Q: The target is a DUF6894 domain-containing protein from Sphingobium: MMMPKFRFQIDDGVENDDAWLDLPDLDAARMEAARFMGDMVRDSAVSLWQAGVLQLTAMDENGLYLFEITVMSMDAPALSKTRRS

The starting antibody Fv, numbered sequentially along each chain, is: VH: QVQLVQSGAEVKKPGASVKVSCKASGYSFSSRIYHWVRQAPGQGLEWMGRIVPFIFEVKYAPRLQDRVTMTRDTSTSTVYMELSSLRSEDTAVYYCARLGRSYSSYWGQGTTVTVSS VL: DVVMTQSPLSLPVTLGQPASISCKSSQSLLFNDRKTYLNWFQQRPGQSPRRLIYEISNRDSGVPDRFSGSGSGTDFTLKISRVEAEDVGVYYCMQSEGEQYTFGQGTRLEIK

Computed backbone of the complex, before any changes:
Amino acid sequence: MMMPKFRFQIDDGVENDDAWLDLPDLDAARMEAARFMGDMVRDSAVSLWQAGVLQLTAMDENGLYLFEITVMSMDAPALSKTRRS
Amino acid sequence: QVQLVQSGAEVKKPGASVKVSCKASGYSFSSRIYHWVRQAPGQGLEWMGRIVPFIFEVKYAPRLQDRVTMTRDTSTSTVYMELSSLRSEDTAVYYCARLGRSYSSYWGQGTTVTVSS
Amino acid sequence: DVVMTQSPLSLPVTLGQPASISCKSSQSLLFNDRKTYLNWFQQRPGQSPRRLIYEISNRDSGVPDRFSGSGSGTDFTLKISRVEAEDVGVYYCMQSEGEQYTFGQGTRLEIK
Repeated sequence: MMMPKFRFQIDDGVENDDAWLDLPDLDAARMEAARFMGDMVRDSAVSLWQAGVLQLTAMDENGLYLFEITVMSMDAPALSKTRRS
Repeated sequence: QVQLVQSGAEVKKPGASVKVSCKASGYSFSSRIYHWVRQAPGQGLEWMGRIVPFIFEVKYAPRLQDRVTMTRDTSTSTVYMELSSLRSEDTAVYYCARLGRSYSSYWGQGTTVTVSS
Repeated sequence: DVVMTQSPLSLPVTLGQPASISCKSSQSLLFNDRKTYLNWFQQRPGQSPRRLIYEISNRDSGVPDRFSGSGSGTDFTLKISRVEAEDVGVYYCMQSEGEQYTFGQGTRLEIK
């Protein structure tokens, strides 16, 4: 059985990577993308704070943009040297 | 800094199997994609496949699909490539790599596998 | 499968002179996400490969500016503006657009 293919592109500001996944439908793609991002946050906490953002972008096999998940980190102005002055 | 350190050289007889390890250090293991590439003596680079350790998802080159197995051990930050039913044409240097699409890529030092009678 | 074809396969060059390596894909690399994931790698004698260029024309970290990439569609080129002794080695193009990555056959650059 041929399953639809989805392309997940991952960017943490340090390394941009991607994976092709065989998943049954868009709902499955959303669920797997959410799980992937959860692991990425857990596994790459240093990268999140260095880049300030982790992003997953999902496309179908023809390159059609489907959805994205973004996790952002930022310090409050009180911790930023430029913002305190 | 990311570093990929591979297991040592192996000598095997035809029909045997070999399992090469690649240990990642420097940062995050599970959320990255690891590729295996081999190079026979005097020949070019041949992509063998890749593994996504987090969801344990693999993709193999069709020519090797029935003989190659890629696995991982997240507790040791290690990916593995096992090639079965070895033939003399499998004599090569085997590399693991992170072949990111932008920014950076990283390669292991290579593992020489020699298949001879 | 996308086949990557390099030419020339052997490239003798005089030090200080330019070098040019061609890579041709068996199908267009343009339609996926409007980016083209065409890469160039260098392998010096006795060493692991190292990436020089990603996305056709972007130099990887630490790569000298004498290396440049260009091209579109099916035709891609790596140029070295002035060959130095340390440039001896084999150069590979690679497409990472599809599920399966494929390398060109390699171009051996050597000093005359």

A: Every structure and binding outcome discussed here is a computational prediction, not a measurement.

Q: VH Arg98, in CDR-H3, forms a salt bridge with target Glu15. What does VH Arg98→Asn do?

A: The design ranks worse, so the starting Fv remains the parent sequence. Its placement on the target is uncertain, but a shorter, neutral asparagine cannot keep the salt bridge, which is the likely cost.

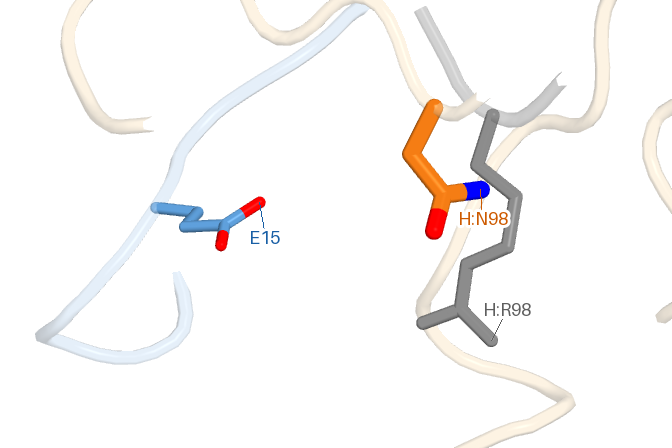
VH Arg98→Asn beside target Glu15, with the old side chain gray, the new one orange and the target blue. The close-ups each come from a single predicted structure, whose polar contacts are dashed; the discussion ignores those that don't recur across predictions.

Q: What about VH Ser31→Lys/Arg32→Asn with VL Ser96→Glu/Gly98→Ser?

A: In CDR-H1, Ser31 rests against target Met40, and Arg32 pairs with target Asp12 and Glu15. In CDR-L3, Ser96 and Gly98 graze target Arg7 and Trp20, respectively. The combination ranks far worse, with no reliable binding mode. Losing the arginine's salt bridges is a plausible cause, though no substitution is isolated.

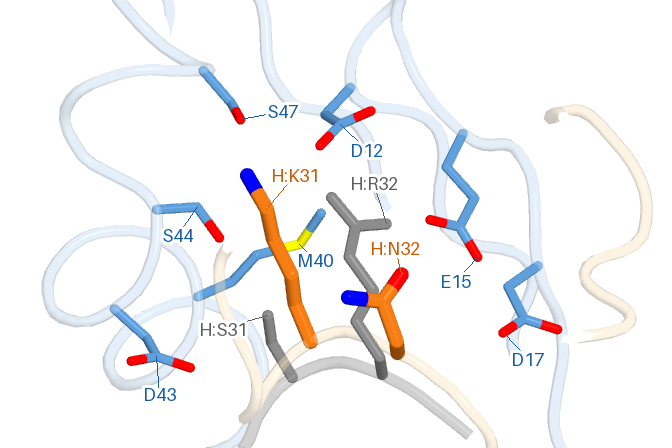
VH Ser31→Lys/Arg32→Asn overlaid on the parent's pose, near target Asp12, Glu15 and Met40.

Q: The backbone of VH Ser30 hydrogen-bonds to target Asp43, while VH Ser31 touches target Met40. How does VH Ser30→Ala/Ser31→Arg fare?

A: It is predicted to be deleterious, and its contacts cannot be assigned with confidence. Alanine can still make a backbone hydrogen bond, so suspicion falls more on the bulky arginine.

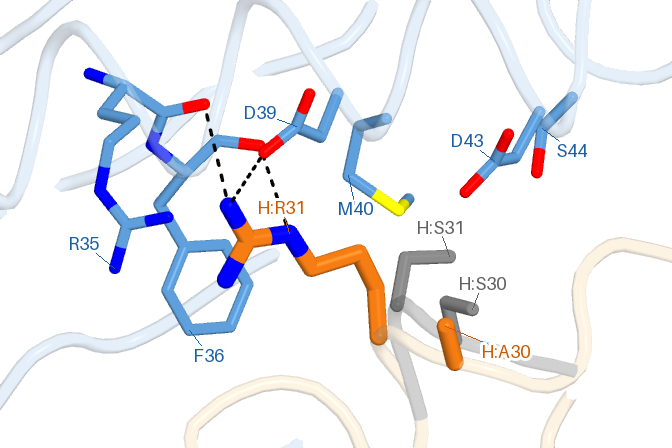
VH Ser30→Ala/Ser31→Arg near target Asp39, Met40 and Asp43.

Q: VH Ile33, in CDR-H1, lies against the target strand at Asp17, Asp18 and Ala19. What happens with VH Ile33→Arg?

A: The design ranks far worse and has no well-defined pose. Despite the nearby aspartates, this position probably needs compact hydrophobic packing against the strand, which a long, charged side chain supplies poorly.

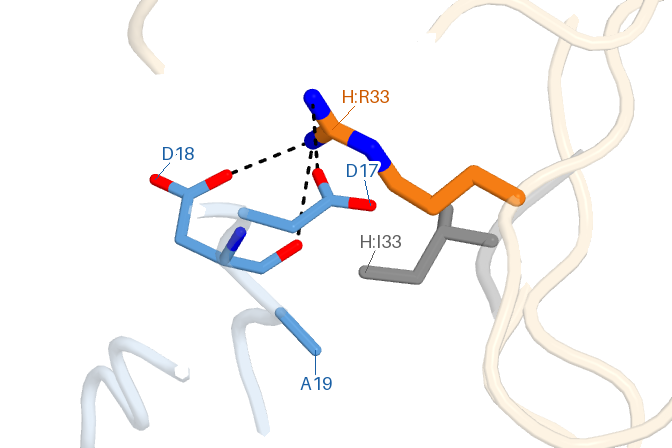
VH Ile33→Arg beside target Asp17, Asp18 and Ala19.

Q: And VH Ser28→Gly/Ser30→Ala/Val52→Ile/Glu57→Asp?

A: VH Ser28 and Ser30 hydrogen-bond to Ser44 and Asp43 on the target helix. In CDR-H2, Val52 contacts target Phe36 and Glu57 contacts target Leu21. The modelled interface improves, and this becomes the parent sequence.

VH Gly28 and Ala30 only brush the helix, while VH Ile52 and Asp57 keep the same partners. Elsewhere, VH Ser31 gains a hydrogen bond to target Asp39, VH Arg101 settles against target Asn16, and VL Phe31 meets target Trp20. The loops may seat better overall, but no single substitution can take the credit.

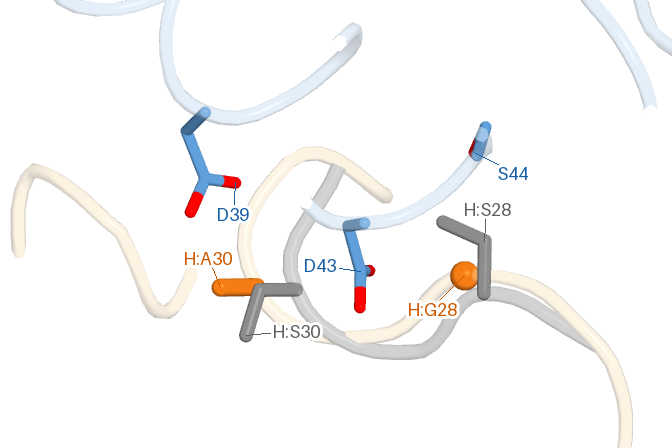
VH Ser28→Gly/Ser30→Ala near target Asp39, Asp43 and Ser44.

Q: How does VH Ser31→Arg/Ser102→Asp/Ser104→Arg with VL Glu97→Asp compare?

A: VH Ser31 now touches target Phe36 and hydrogen-bonds to Asp39. In CDR-H3, Ser102 grazes target Asn16 and Ser104 hydrogen-bonds to the backbone of target Val14. VL Glu97 lightly contacts target Trp20. These substitutions are predicted to be strongly deleterious, leaving the pose unresolved. Charged replacements for the small serines may disrupt close polar contacts.

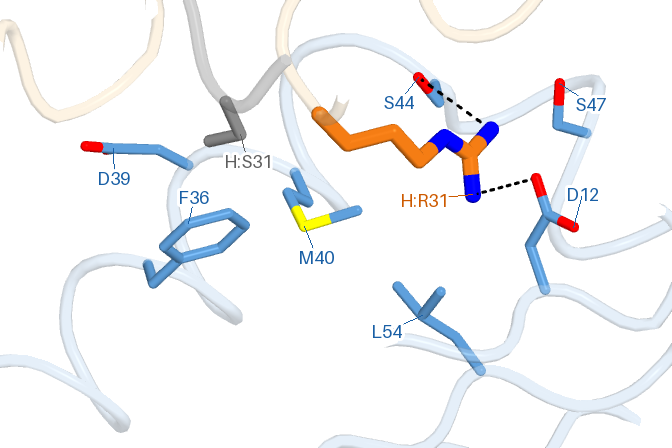
VH Ser31→Arg near target Asp12, Phe36, Asp39 and Met40.

Q: VH Arg32 forms salt bridges with target Asp12 and Glu15 and a hydrogen bond to target Ser44. What does VH Arg32→Thr do alone?

A: It ranks far worse, and no dependable pose emerges. Threonine lacks arginine's reach and charge, as does the earlier asparagine, which suggests that this acidic patch is an important anchor.

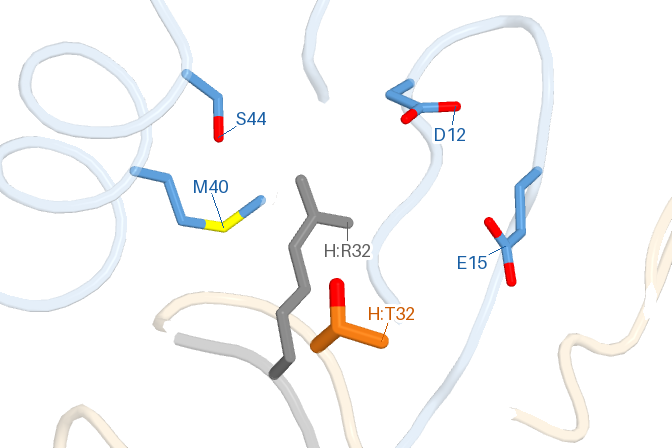
VH Arg32→Thr with target Asp12, Glu15, Met40 and Ser44.

Q: What about VH Ala30→Thr/Arg50→Tyr/Lys59→Glu with VL Tyr37→Met?

A: VH Ala30 skims target Asp39 and Asp43. In CDR-H2, Arg50 hydrogen-bonds to the backbone of target Trp20, and Lys59 pairs with target Asp22. VL Tyr37 hydrogen-bonds to target Arg7. This design ranks far worse and cannot be placed reliably. Reversing the charge beside target Asp22 could create repulsion, although lost hydrogen bonds may matter as much.

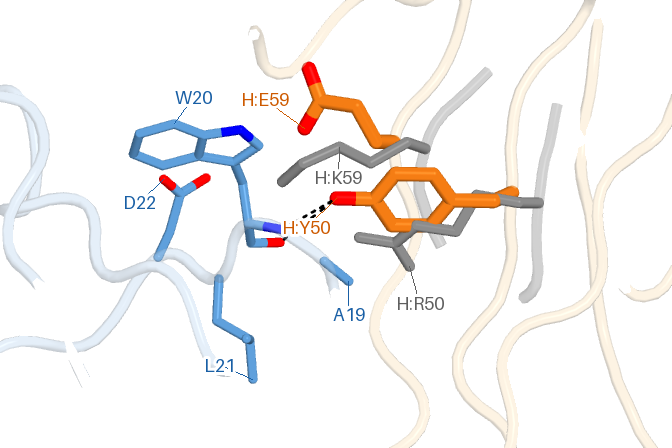
VH Arg50→Tyr/Lys59→Glu along target Ala19, Trp20, Leu21 and Asp22.

Q: VL Asn32, in CDR-L1, sits against Gly63 in a target loop. What follows from VL Asn32→Gly?

A: The substitution is predicted to be beneficial and is carried forward. The glycine makes only glancing contact with target Asn62 and Gly63. In VH, Arg32 gains a salt bridge to target Asp17, Arg101 reaches target Gln9, and Ser102 hydrogen-bonds to target Asn16. Other contacts disappear, including the salt bridge from VH Arg101 to target Asp18. Removing the side chain may let the whole Fv settle differently.

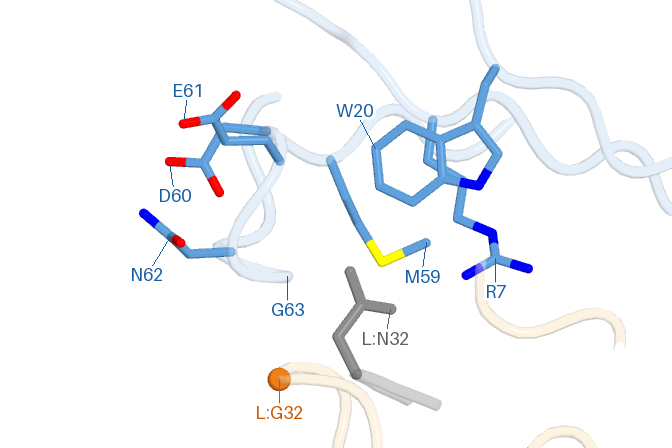
VL Asn32→Gly beside the target loop containing Asn62 and Gly63.

Q: And VH Phe56→Gly with VL Glu97→Leu?

A: VH Phe56 has no consistent target contact, while VL Glu97 uses its backbone to hydrogen-bond to target Arg7 and Trp20. The pair ranks better and joins the parent sequence.

VH Gly56 likewise has no regular partner, and VL Leu97 keeps the backbone bonds, so those do not require glutamate. VH Arg101 regains its salt bridge to target Asp18, while VH Arg32 loses the one to target Asp17. The contacts do not clearly explain the gain.

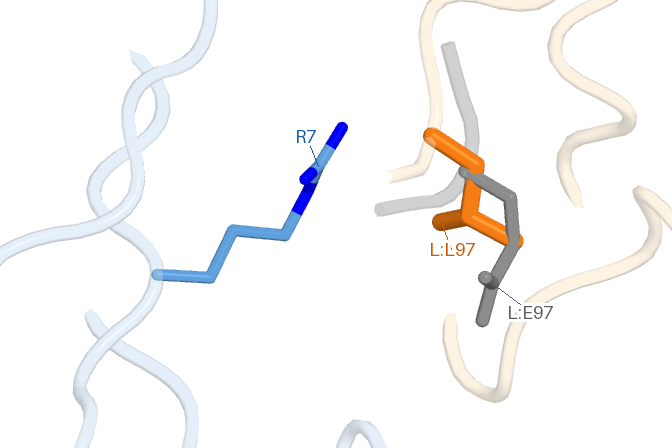
VL Glu97→Leu beside target Arg7.

Q: VH Phe54, in CDR-H2, lies across Arg35, Phe36 and Asp39 of the target helix. How does VH Phe54→Gly fare?

A: The modelled interface improves, and the glycine is kept. It scarcely reaches target Arg35 and Asp39, and VH Ser31 loses its hydrogen bonding to that aspartate. However, VH Tyr27 now nestles against target Asp12 and hydrogen-bonds to it and to target Ser44. Removing the ring may let CDR-H1 engage more fully, outweighing the lost packing.

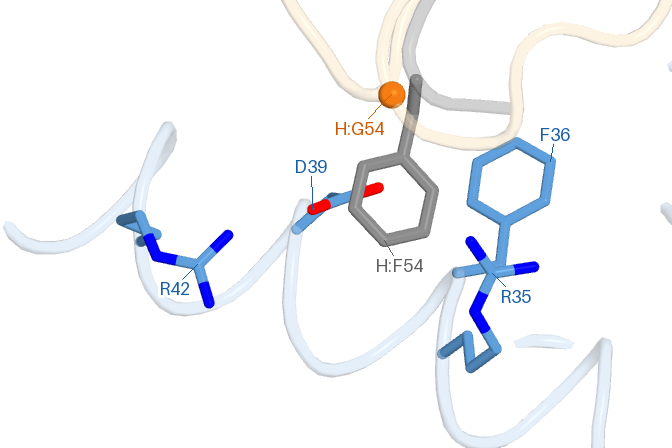
VH Phe54→Gly near target Arg35, Phe36, Asp39 and Arg42.

Q: What does VH Phe29→Leu/Arg101→Leu do?

A: The backbone of VH Phe29 hydrogen-bonds to target Asp43. VH Arg101 hydrogen-bonds to target Asn16 and forms a salt bridge with target Asp18. With the leucines, the design ranks worse.

VH Leu29 only brushes target Asp43. VH Leu101 keeps the backbone pairing with target Asn16 and contacts target Gln9 and Asp18, but cannot form the salt bridge. VH Tyr27 also loses its bonds to target Asp12 and Ser44. The lost polar contacts probably matter, though either substitution could be responsible.

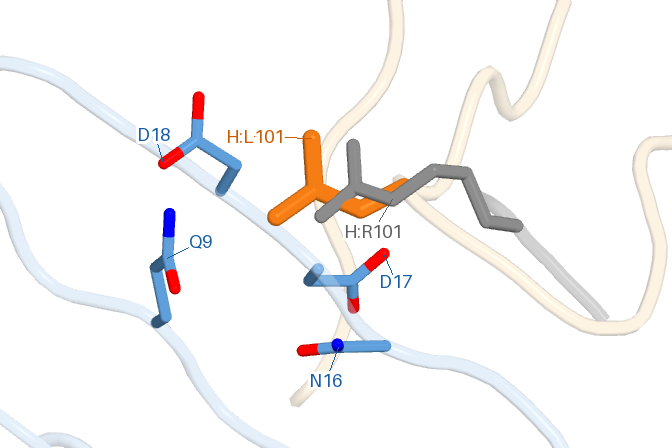
VH Arg101→Leu with target Gln9, Asn16, Asp17 and Asp18.

Q: How about VH Ser31→Arg with VL Phe31→Glu?

A: VH Ser31 fits against target Phe36, Asp39 and Met40 and hydrogen-bonds to Asp43. VL Phe31 covers target Arg7, Trp20, Met59 and the loop from Glu61 to Gly63. The modelled interface deteriorates sharply.

VH Arg31 finds a salt bridge to target Asp12 and a hydrogen bond to target Ser44, but VH Tyr27 loses contacts with both, suggesting competition for the site. VL Glu31 hardly engages the patch that the ring covers in the parent sequence. Both changes may contribute.

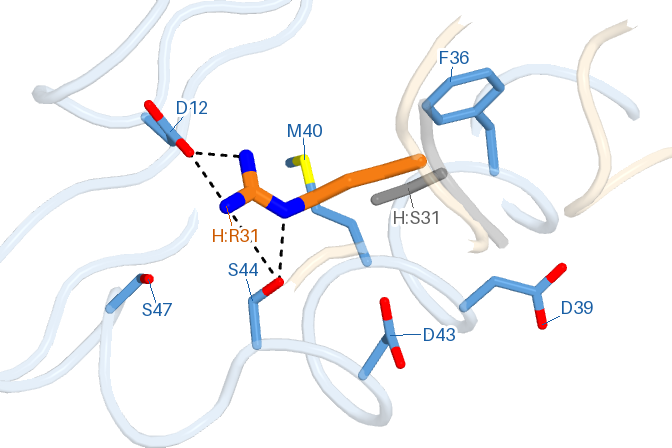
VH Ser31→Arg near target Asp12, Met40, Asp43 and Ser44.

Q: VL Gly32 grazes target Asn62 and Gly63. What happens with VL Gly32→Glu?

A: It is predicted to be neutral, so glycine stays. The glutamate rests against target Gly63, while VL Phe31 loses contact with target Glu61 and VH Asp57 approaches the like-charged target Glu32. Small gains and losses may cancel.

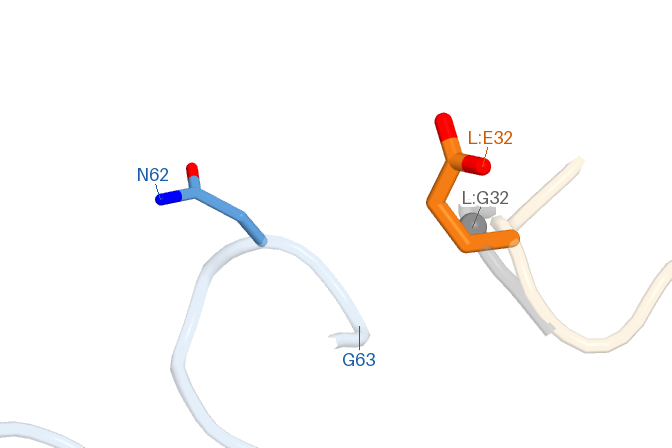
VL Gly32→Glu beside target Asn62 and Gly63.

Q: VH Gly54 has only faint contact with target Arg35 and Asp39. What about VH Gly54→Tyr?

A: That design ranks worse. Tyrosine restores packing against target Arg35, Phe36 and Asp39, but VH Tyr27 gives up its bonds to target Asp12 and Ser44, bonding to target Glu15 instead. As with phenylalanine, a ring here seems to gain local contact at the expense of CDR-H1.

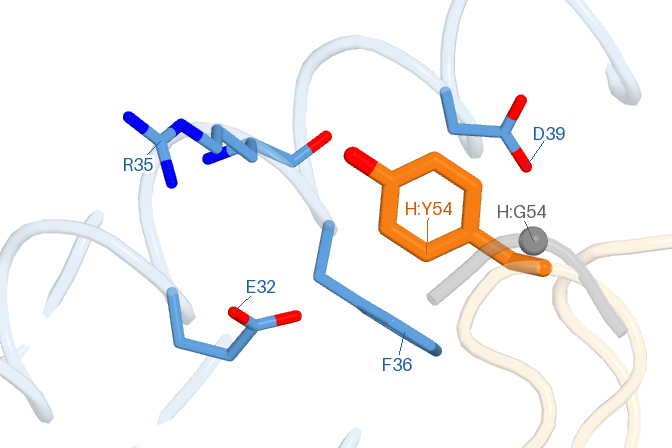
VH Gly54→Tyr near target Glu32, Arg35, Phe36 and Asp39.

Q: VH Ile52 leans on target Phe36. How does VH Ile52→Val compare?

A: It ranks about the same, and the parent sequence keeps isoleucine. Valine also reaches target Phe36, and VH Ile33 gains contact with target Asp18. Either branched hydrophobic side chain appears sufficient.

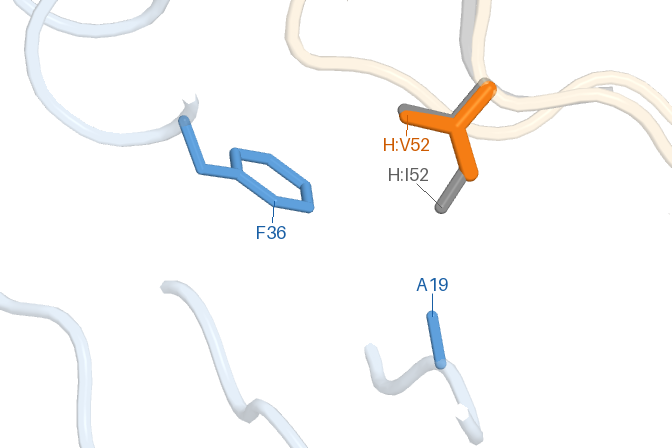
VH Ile52→Val with target Ala19 and Phe36.

Q: Which design ranks best overall?

A: The one carrying VH Ser28→Gly/Ser30→Ala/Val52→Ile/Phe54→Gly/Phe56→Gly/Glu57→Asp and VL Asn32→Gly/Glu97→Leu. It ranks far better than the start, and its interface is predicted with confidence.

Its sequence is: VH: QVQLVQSGAEVKKPGASVKVSCKASGYGFASRIYHWVRQAPGQGLEWMGRIIPGIGDVKYAPRLQDRVTMTRDTSTSTVYMELSSLRSEDTAVYYCARLGRSYSSYWGQGTTVTVSS VL: DVVMTQSPLSLPVTLGQPASISCKSSQSLLFGDRKTYLNWFQQRPGQSPRRLIYEISNRDSGVPDRFSGSGSGTDFTLKISRVEAEDVGVYYCMQSLGEQYTFGQGTRLEIK

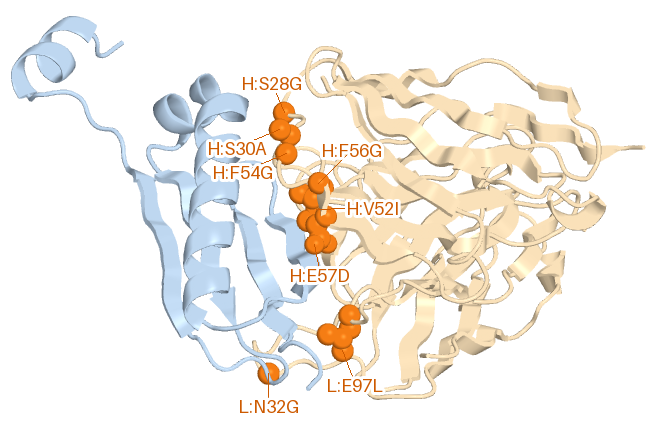
The final complex, with the target pale blue, the binder pale orange and side chains that differ from the start as orange spheres.

Q: What does this target want from a binder?

A: The predictions favor positive side chains facing its acidic residues: VH Arg32 at target Asp12 and Glu15, and VH Arg98 at target Glu15. VH Arg101 at target Asp18 and VH Lys59 at target Asp22 fit that pattern, though their evidence comes from combined substitutions.

They also favor hydrophobic packing from VH Ile33 on the strand, isoleucine or valine at VH 52 against target Phe36, and probably VL Phe31 around target Trp20. Small residues suit the helix, with serine at VH 31 and glycine at VH 54 apparently letting VH Tyr27 engage. At VL 32, glycine ranks above asparagine, and glutamate does about as well as glycine.

The predictions argue against removing the anchoring arginines, placing an aromatic ring at VH 54, or adding positive charge simply because the target is acidic. Arginine at VH 33 ranks far worse, and every design with arginine or lysine at VH 31 ranks below its parent sequence, although each carries other substitutions too.